Scientist: The target is endonuclease 4 from Clostridium.

Target sequence: MRIGIRGHDIGNYRLDQIGQIMNDKKLKSVQFVAKKIISEFEVTKGSMTPGMAQYINETFQKYGINISILGCYINLANPDDKELNELLDTFKEHIRFAKYLGCNIVGTETGALNREYIYTEKNNTEEAFQRSLNSIKVLVEEAEKFGVSVGIEGVTKHVMNTPERLKRALDSVKSNNLQVIFDPINFIDESNYEGQDEIIKKAFELFGEKIAIIHAKDFVYKDGKVQQVSIGKGQFNYPLLLSLVKKRKPYIDIILEDTVPEDLDSSIKYIEEVYKNLL

Starting minibinder sequence: GIDLSAYELIELYKYESDADDRDIEVWKDKDGNYQVRVIADDGDFFDLFIPASEPFNSDDYLYKILGINFIIL

Folding the sequences together gives this model.
């Protein structure tokens, strides 16, 4: 496995400082969300050029860090056609920028059926599924032109909210340029947290062949809520996840998310120790 | 957006997501009504009204209605 981090979770630093901090922690992989990680200049529509990509690559190559995901998290189910088309155009710019970076994956969630991009029960409708699916098809068609993959991430509060719904989307598009960013905790809520092992196993059964990236965080069930904690402080079954990774995806990037800076060293150590001690 | 001049700001949350960063303001009026204002990076916003007749807890509302998971230190 290759341990990485979502770059802006390190802190509000210059890119070189982020690379230096990652190098000191032996992190080799970064999820790059341009509008969040870049503090040195404003990122606007049309600003992501080949020259900008070269600058970014030169900065991280000094530390042996690869950009494993270019993040472009947009509402794929936005019911306003004009807004949706603008969001899809932004994602297409990220697809081209991924080509310039030599990054193979542009990542997104699957949307919500409102403009506000908040939870709605309407995400469970066929209308929501078809709207998100149509967006995914548009993006995958563009990605195929550039030899880049679209990575989709399922979330209980979004349209592709179960392993089965995510599998249905994958089967409906039928493209090798559609891949999965698997965050198992994003399939967990207050109604199903006791069944986490079955969720993990189901995901690998249904779409394990298409898992290209893993997002890693931890949780506790407390006060009626699934609440996030630093990796190693919660109840997520890392031995199960990492046993499947070791068996089926031995060099997959595992990207740490929402790990507070104070706990980053202990979270990295926890994952490494669990992986080392697998049978 | 509604006029919040009859309301008092009682809580402010800073929320980061993969899609967007948001400021979430919780406002309360004299009658016990709440307004939750969700503000995007570009300053665009929307308001959610909770009448005084309904129980309200800011953390529960963010979790259940907005779908926000908090990080425990």
């Amino acid at each position: 496995m290759r341990i990485g981090i979502r770059g802006h979770d390190i802190g509000n630093y210059r890119l070189d400082q982020i690379g230096q901090i990652m190098n000191d922690k032996k992190l080799k992989s970064v999820q790059f969300v341009a509008k969040k990680i870049i503090s040195e200049f404003e990122v606007t529509k049309g600003s992501m050029t080949p020259g900008m990509a070269q600058y970014i690559n030169e900065t991280f190559q000094k530390y042996g860090i690869n950009i494993s995901i270019l993040g472009c998290y947009i509402n794929l189910a936005n019911p306003d056609d004009k807004e949706l088309n603008e969001l899809l155009d932004t994602f297409k710019e990220h697809i081209r920028f991924a080509k310039y970076l030599g990054c193979n994956i542009v990542g997104t969630e699957t949307g919500a059926l409102n403009r506000e991009y908040i939870y709605t029960e309407k995400n469970n409708t066929e209308e929501a599924f078809q709207r998100s699916l149509n967006s995914i098809k548009v993006l995958v068609e563009e990605a195929e032109k550039f030899g880049v993959s679209v990575g989709i991430e399922g979330v209980t509060k979004h349209v592709m909210n179960t392993p089965e719904r995510l599998k249905r989307a994958l089967d409906s598009v039928k493209s090798n340029n559609l891949q999965v960013i698997f965050d198992p905790i994003n399939f967990i809520d207050e109604s199903n947290y006791e069944g986490q092992d079955e969720i993990i196993k189901k995901a690998f059964e249904l779409f394990g062949e298409k898992i290209a990236i893993i997002h890693a965080k931890d949780f506790v069930y407390k006060d009626g809520k699934v609440q996030q904690v630093s990796i190693g402080k919660g109840q997520f079954n890392y031995p199960l996840l990492l046993s499947l990774v070791k068996k089926r995806k031995p060099y997959i990037d595992i990207i740490l998310e929402d790990t507070v800076p104070e706990d980053l060293d202990s979270s990295i150590k926890y994952i490494e120790e669990v992986y080392k001690n697998l049978l | 957006g509604i006029d919040l001049s009859a309301y008092e700001l009682i809580e402010l949350y800073k929320y980061e997501s993969d899609a967007d960063d948001r400021d979430i303001e919780v406002w309360k009026d004299k009658d016990g009504n709440y307004q939750v204002r969700v503000i995007a990076d570009d300053g665009d916003f929307f308001d959610l009204f909770i009448p005084a007749s309904e129980p309200f807890n800011s953390d529960d509302y963010l979790y259940k209605i907005l779908g926000i998971n908090f990080i425990i230190l």

Colleague: All structures and binding outcomes here are computed predictions, with no measurements behind them.

Scientist: In which direction do Asp18 to Gln and Tyr63 to Glu in the binder push binding?

Colleague: Downward, by prediction. In its loop, Gln18 trades a salt bridge with target Arg6 for hydrogen bonds to Arg6 and Glu257. In the binder's helix, Glu63 pairs with target Lys225 but loses tyrosine's packing and its hydrogen bonds to target Glu190 and Val226. Either change could be responsible, and the start remains the parent sequence.

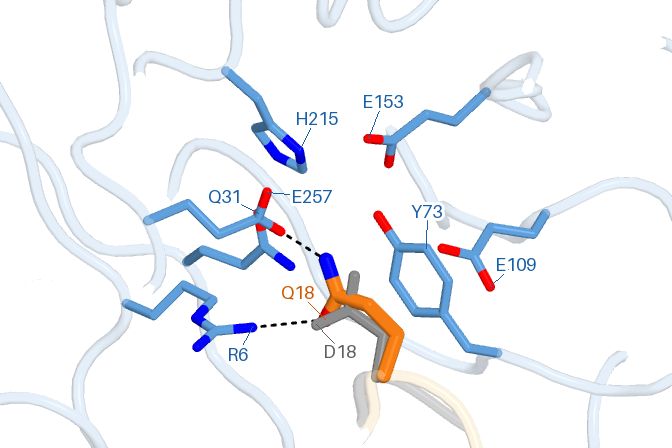
Asp18 to Gln, with the old side chain gray, the new one orange, and target residues including Arg6 and Glu257 blue. Throughout, dashed lines are the polar contacts of just the one model drawn; the discussion ignores those that don't recur across predictions.

Scientist: Assume we introduce Gln35 to Val and Ile68 to Ser. Is binding predicted to drop?

Colleague: No, it's predicted to rise, and this becomes the parent sequence. Strand position 35 has no lasting target contact either way, while loop residue Ser68 only grazes target Val226 and Gln228. Elsewhere, binder Arg22 gains contacts with target Tyr117, and binder Asn69 and Phe70 release target Gln228. These shifts don't clearly explain the gain.

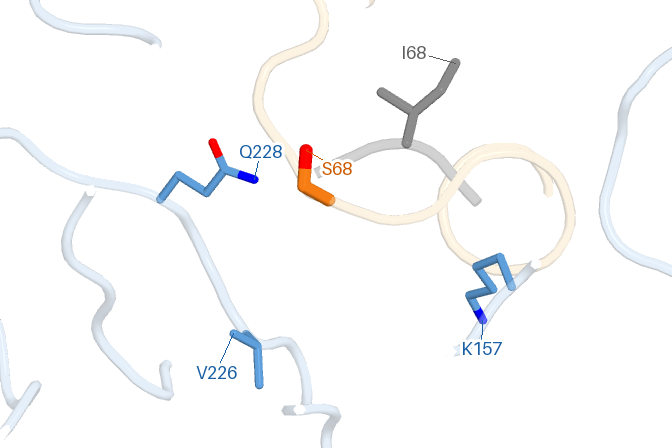
Ile68 to Ser, with target Lys157, Val226 and Gln228.

Scientist: Is a design with Tyr63 to Phe and Asn69 to Gln stronger or weaker than that parent?

Colleague: Weaker, as modelled. Phe63 still lies against target Glu190 and Lys225, but without the hydroxyl it loses the hydrogen bonds to Glu190 and the target's Val226 backbone. That loss may outweigh Gln69's new hydrogen bonds to target Gln228 and Asp258.

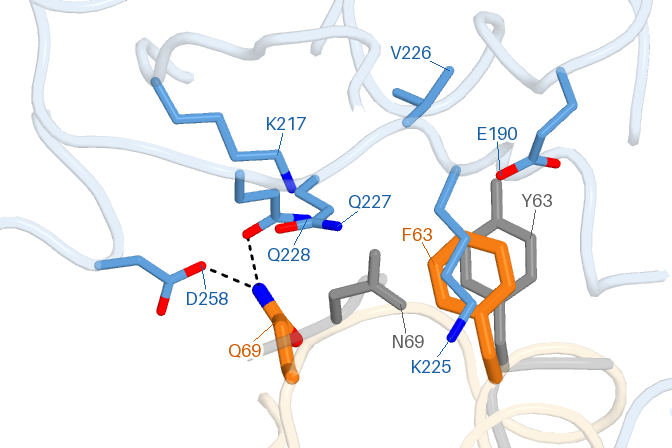
Tyr63 to Phe and Asn69 to Gln, with target Glu190, Val226, Gln228 and Asp258.

Scientist: Could Asp18 to Met with Leu66 to Gly boost affinity?

Colleague: No, predicted binding falls sharply. Methionine cannot form the salt bridge to target Arg6, and glycine removes a side chain resting on target Ile118, perhaps also loosening the binder's helix. The binder's placement is too uncertain to describe new contacts.

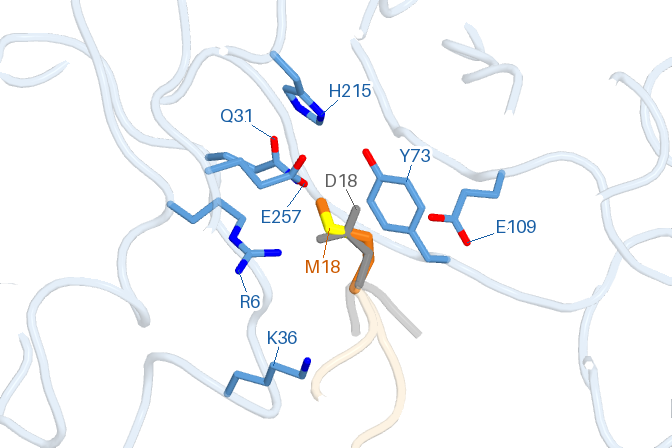
Asp18 to Met, with target Arg6, Tyr73 and Glu109.

Scientist: Would ordering Lys64 to Tyr with Ile65 to Gln give me a better binder?

Colleague: No, a much worse one is predicted. Both helix positions keep their backbone hydrogen bonds, to target Lys157 and Tyr119 respectively, but polar Gln65 loses isoleucine's packing against target Ile118. That hydrophobic contact may matter, though Tyr64 could share the blame.

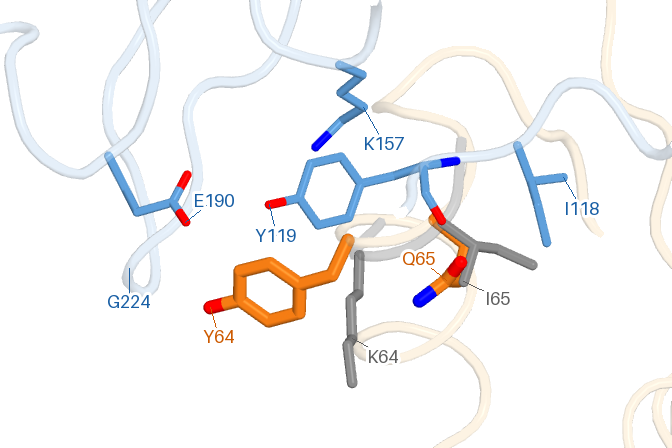
Lys64 to Tyr and Ile65 to Gln, with target Ile118, Tyr119 and Lys157.

Scientist: Which way do Asp59 to Gln and Ile65 to Met move binding?

Colleague: Neither way; predicted binding stays about level, so the parent sequence stands. Met65 preserves the contacts with target Ile118 and Tyr119, suggesting that another hydrophobic side chain can serve. Helix position 59 only skims target Lys225, before and after.

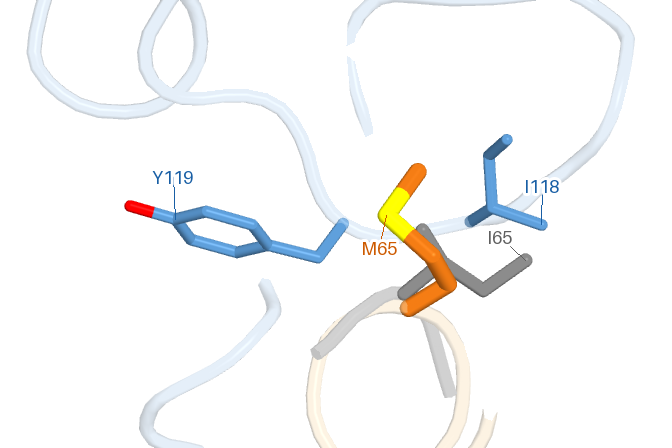
Ile65 to Met, with target Ile118 and Tyr119.

Scientist: Suppose we make Tyr63 to Gln and Phe70 to Gln. Is binding expected to drop?

Colleague: Yes, a drop is expected. Gln63 retains a hydrogen bond to target Glu190 but loses the ring's packing and the bond to target Val226. Strand position 70 has no persistent target contact in either design. One hydrogen bond seems an incomplete replacement for tyrosine, although Gln70 might also affect the fold.

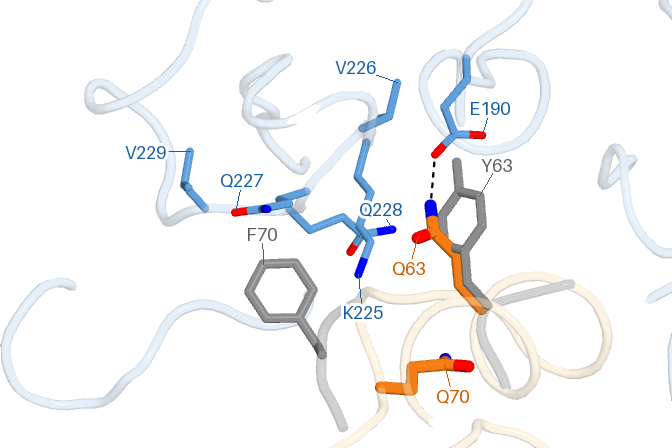
Tyr63 to Gln and Phe70 to Gln, with target Glu190, Lys225, Val226 and Gln228.

Scientist: Is the design with Tyr7 to Phe and Asp59 to Glu stronger or weaker?

Colleague: Neither; it's predicted to be about on par with the parent sequence, which stays. Loop position 7 doesn't steadily engage the target with either ring, and Glu59, despite its longer reach, still only brushes target Lys225.

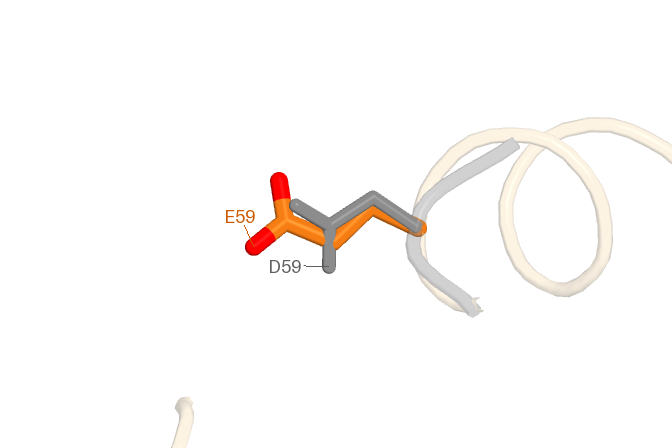
Asp59 to Glu, with no target residue near enough to draw.

Scientist: Could Asp18 to Arg with Tyr63 to Arg strengthen binding?

Colleague: No, computed binding is far weaker. Arg18 forms salt bridges with target Glu109, Glu153, Asp183 and Glu257, but sits near the positive target residues Arg6 and Lys217. Arg63 loses tyrosine's contacts and approaches target Lys225, while binder Arg22 lets go of target Tyr117. Repulsion and lost contacts plausibly outweigh the new bridges.

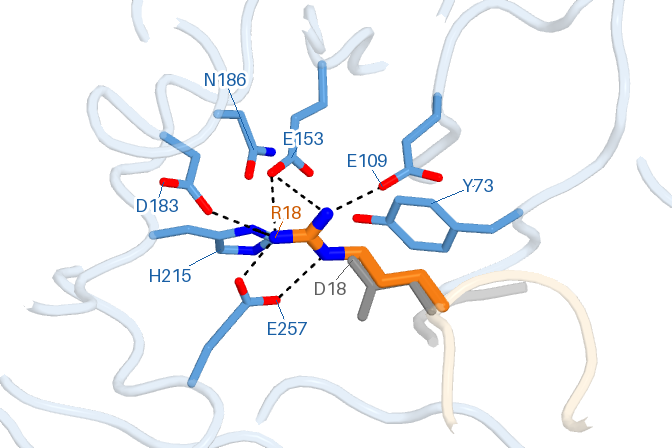
Asp18 to Arg, with target Glu109, Glu153, Asp183 and Glu257.

Scientist: Would I get a better binder by ordering Ala19 to Val with Asn69 to Thr?

Colleague: No, a worse one, by prediction. Loop residue Val19 still nestles against target Tyr73 and Tyr117, but its backbone hydrogen bond moves from target Lys36 to Lys35, and binder Asp20 loses its salt bridge to that Lys35. Position 69 makes no stable contact either way. Valine's branching may disturb the loop, though its effect isn't isolated.

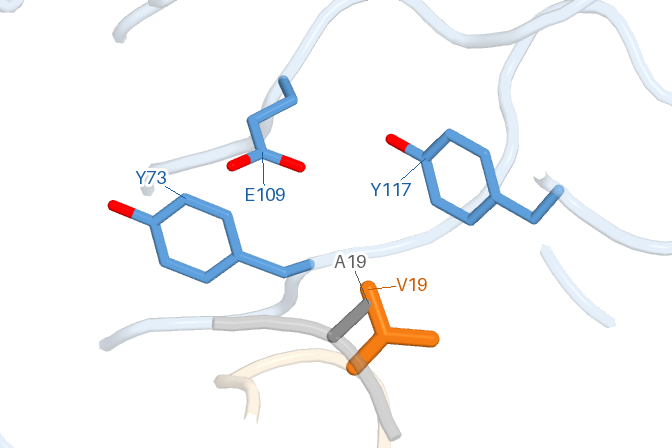
Ala19 to Val, with target Tyr73, Glu109 and Tyr117.

Scientist: Where do Asp18 to Arg and Arg22 to Leu take binding?

Colleague: Steeply downward in the prediction. Arg18 pairs with target Glu109 and hydrogen-bonds to target His158, but the bridge to target Arg6 is gone. On its strand, Leu22 cannot replace arginine's hydrogen bonds to the target backbone at Glu116 and Tyr117. Both losses may contribute.

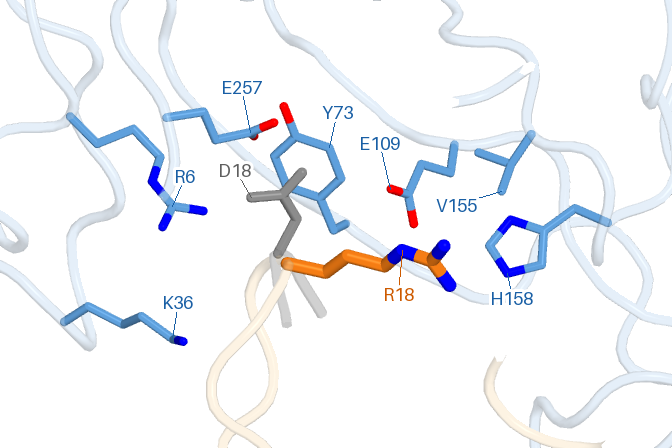
Asp18 to Arg, with target Arg6, Glu109 and His158.

Scientist: Assume Asp60 to Glu and Tyr63 to Ala go in. Does predicted binding fall?

Colleague: Yes, it's predicted to fall. Glu60 keeps the charge but loses aspartate's salt bridge to target Lys225. Ala63 makes a backbone hydrogen bond to target Lys157 but gives up tyrosine's contacts with target Glu190, Lys225 and Val226. Together they probably loosen the helix's hold on this patch.

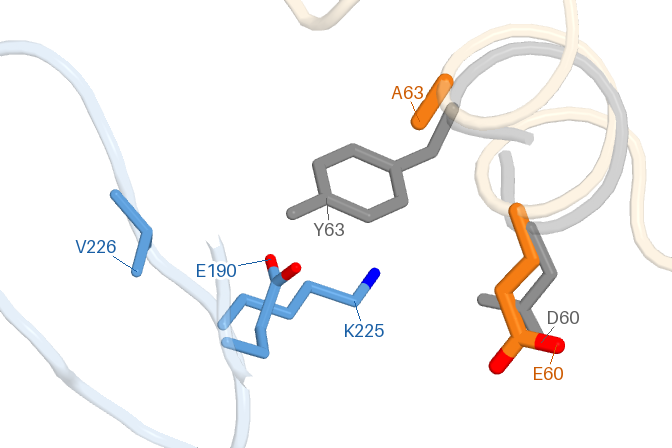
Asp60 to Glu and Tyr63 to Ala, with target Glu190, Lys225 and Val226.

Scientist: Does Asp59 to Gln with Ile65 to Tyr make a stronger or weaker binder?

Colleague: Neither; modelled binding is about equal, and the parent sequence is kept. Tyr65 retains isoleucine's contacts and adds packing against target Tyr119, without evident benefit. Gln59 remains at the fringe of target Lys225.

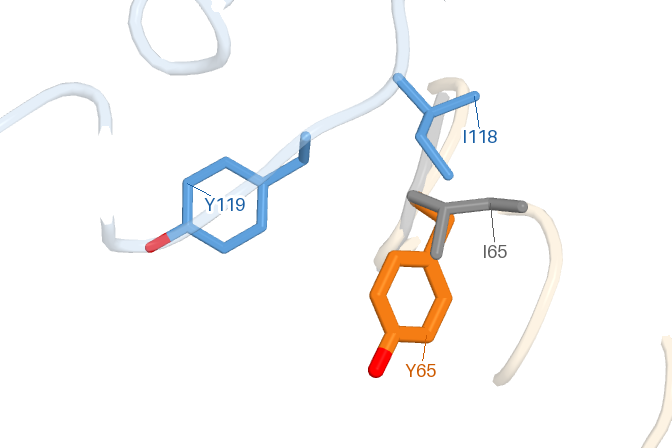
Ile65 to Tyr, with target Ile118 and Tyr119.

Scientist: Might Asp18 to Tyr with Leu48 to Tyr raise affinity?

Colleague: No, it's expected to lower it. Tyr18 hydrogen-bonds to target Arg6 and Glu257 and packs more widely, but forfeits the salt bridge. Strand residue Tyr48 stays against target Ile118 and adds a hydrogen bond to target Glu116. The binder also shifts, bringing its Asp42 and Asp44 near target Glu83 and breaking contacts made by its Ala19 and Asp20, which may explain the decline.

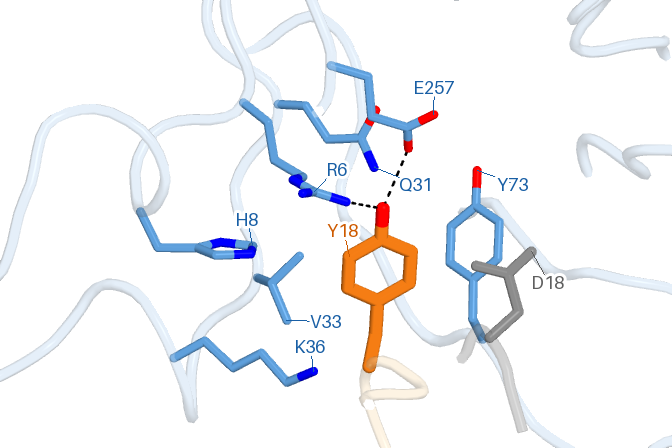
Asp18 to Tyr, with the old binder overlaid on the new pose beside target Arg6, Val33, Tyr73 and Glu257.

Scientist: Would ordering Val38 to Leu with Ile71 to Tyr improve on the parent sequence?

Colleague: Yes, a better binder is predicted, and both strand substitutions are kept. Unlike valine, Leu38 just reaches target Glu116 and Ile118. Binder Phe46 gains packing against target Arg115, and binder Leu48 against target Glu116. Position 71 has no sustained target contact in either design. Leucine may fill out this surface, but the two effects can't be separated.

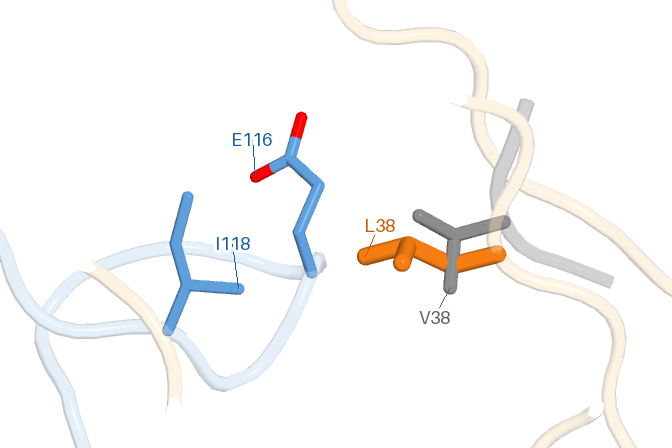
Val38 to Leu, with target Glu116 and Ile118.

Scientist: Which design ranks highest overall?

Colleague: The one combining Gln35 to Val, Val38 to Leu, Ile68 to Ser and Ile71 to Tyr. Its predicted binding is far better than the start's, and its interface is modelled with confidence.

Final sequence: GIDLSAYELIELYKYESDADDRDIEVWKDKDGNYVVRLIADDGDFFDLFIPASEPFNSDDYLYKILGSNFYIL

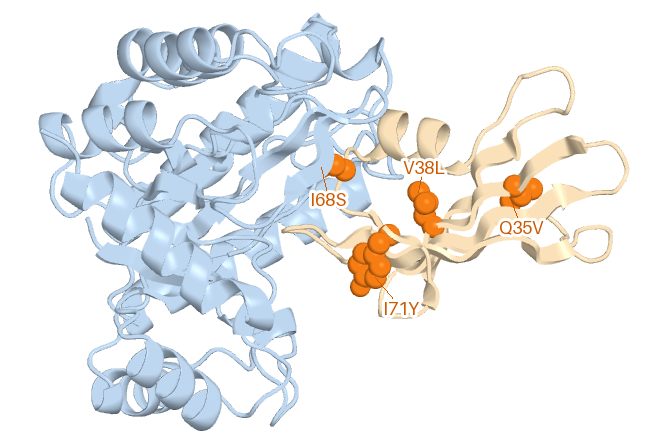
The whole final complex, with the target pale blue, the binder pale orange, and side chains that differ from the start as orange spheres.

Scientist: What does this target want from a binder?

Colleague: The predictions favor an acidic binder loop, with Asp18 pairing with target Arg6 despite nearby glutamates, Asp20 and Asp21 pairing with target Lys35 and Lys36, and a small Ala19 against target Tyr73 and Tyr117. Binder Arg22 supplies hydrogen bonds to the target backbone. On the binder's helix, they favor Asp60 opposite target Lys225, and Tyr63, whose ring and hydroxyl both make contacts.

Along the target loop from Arg115 to Tyr119, they favor hydrophobic or aromatic side chains at binder positions 46, 48 and 65, and possibly Leu38. Position 65 accepts Ile, Met or Tyr, and peripheral position 59 accepts Asp, Glu or Gln.

The predictions argue against replacing binder Asp18 or Tyr63, particularly with arginine, and suggest caution over Val19, Leu22, Gln65 and Gly66. Because the substitutions come in pairs, these preferences are inferences, but designs that gain contacts while giving up these anchors consistently rank lower.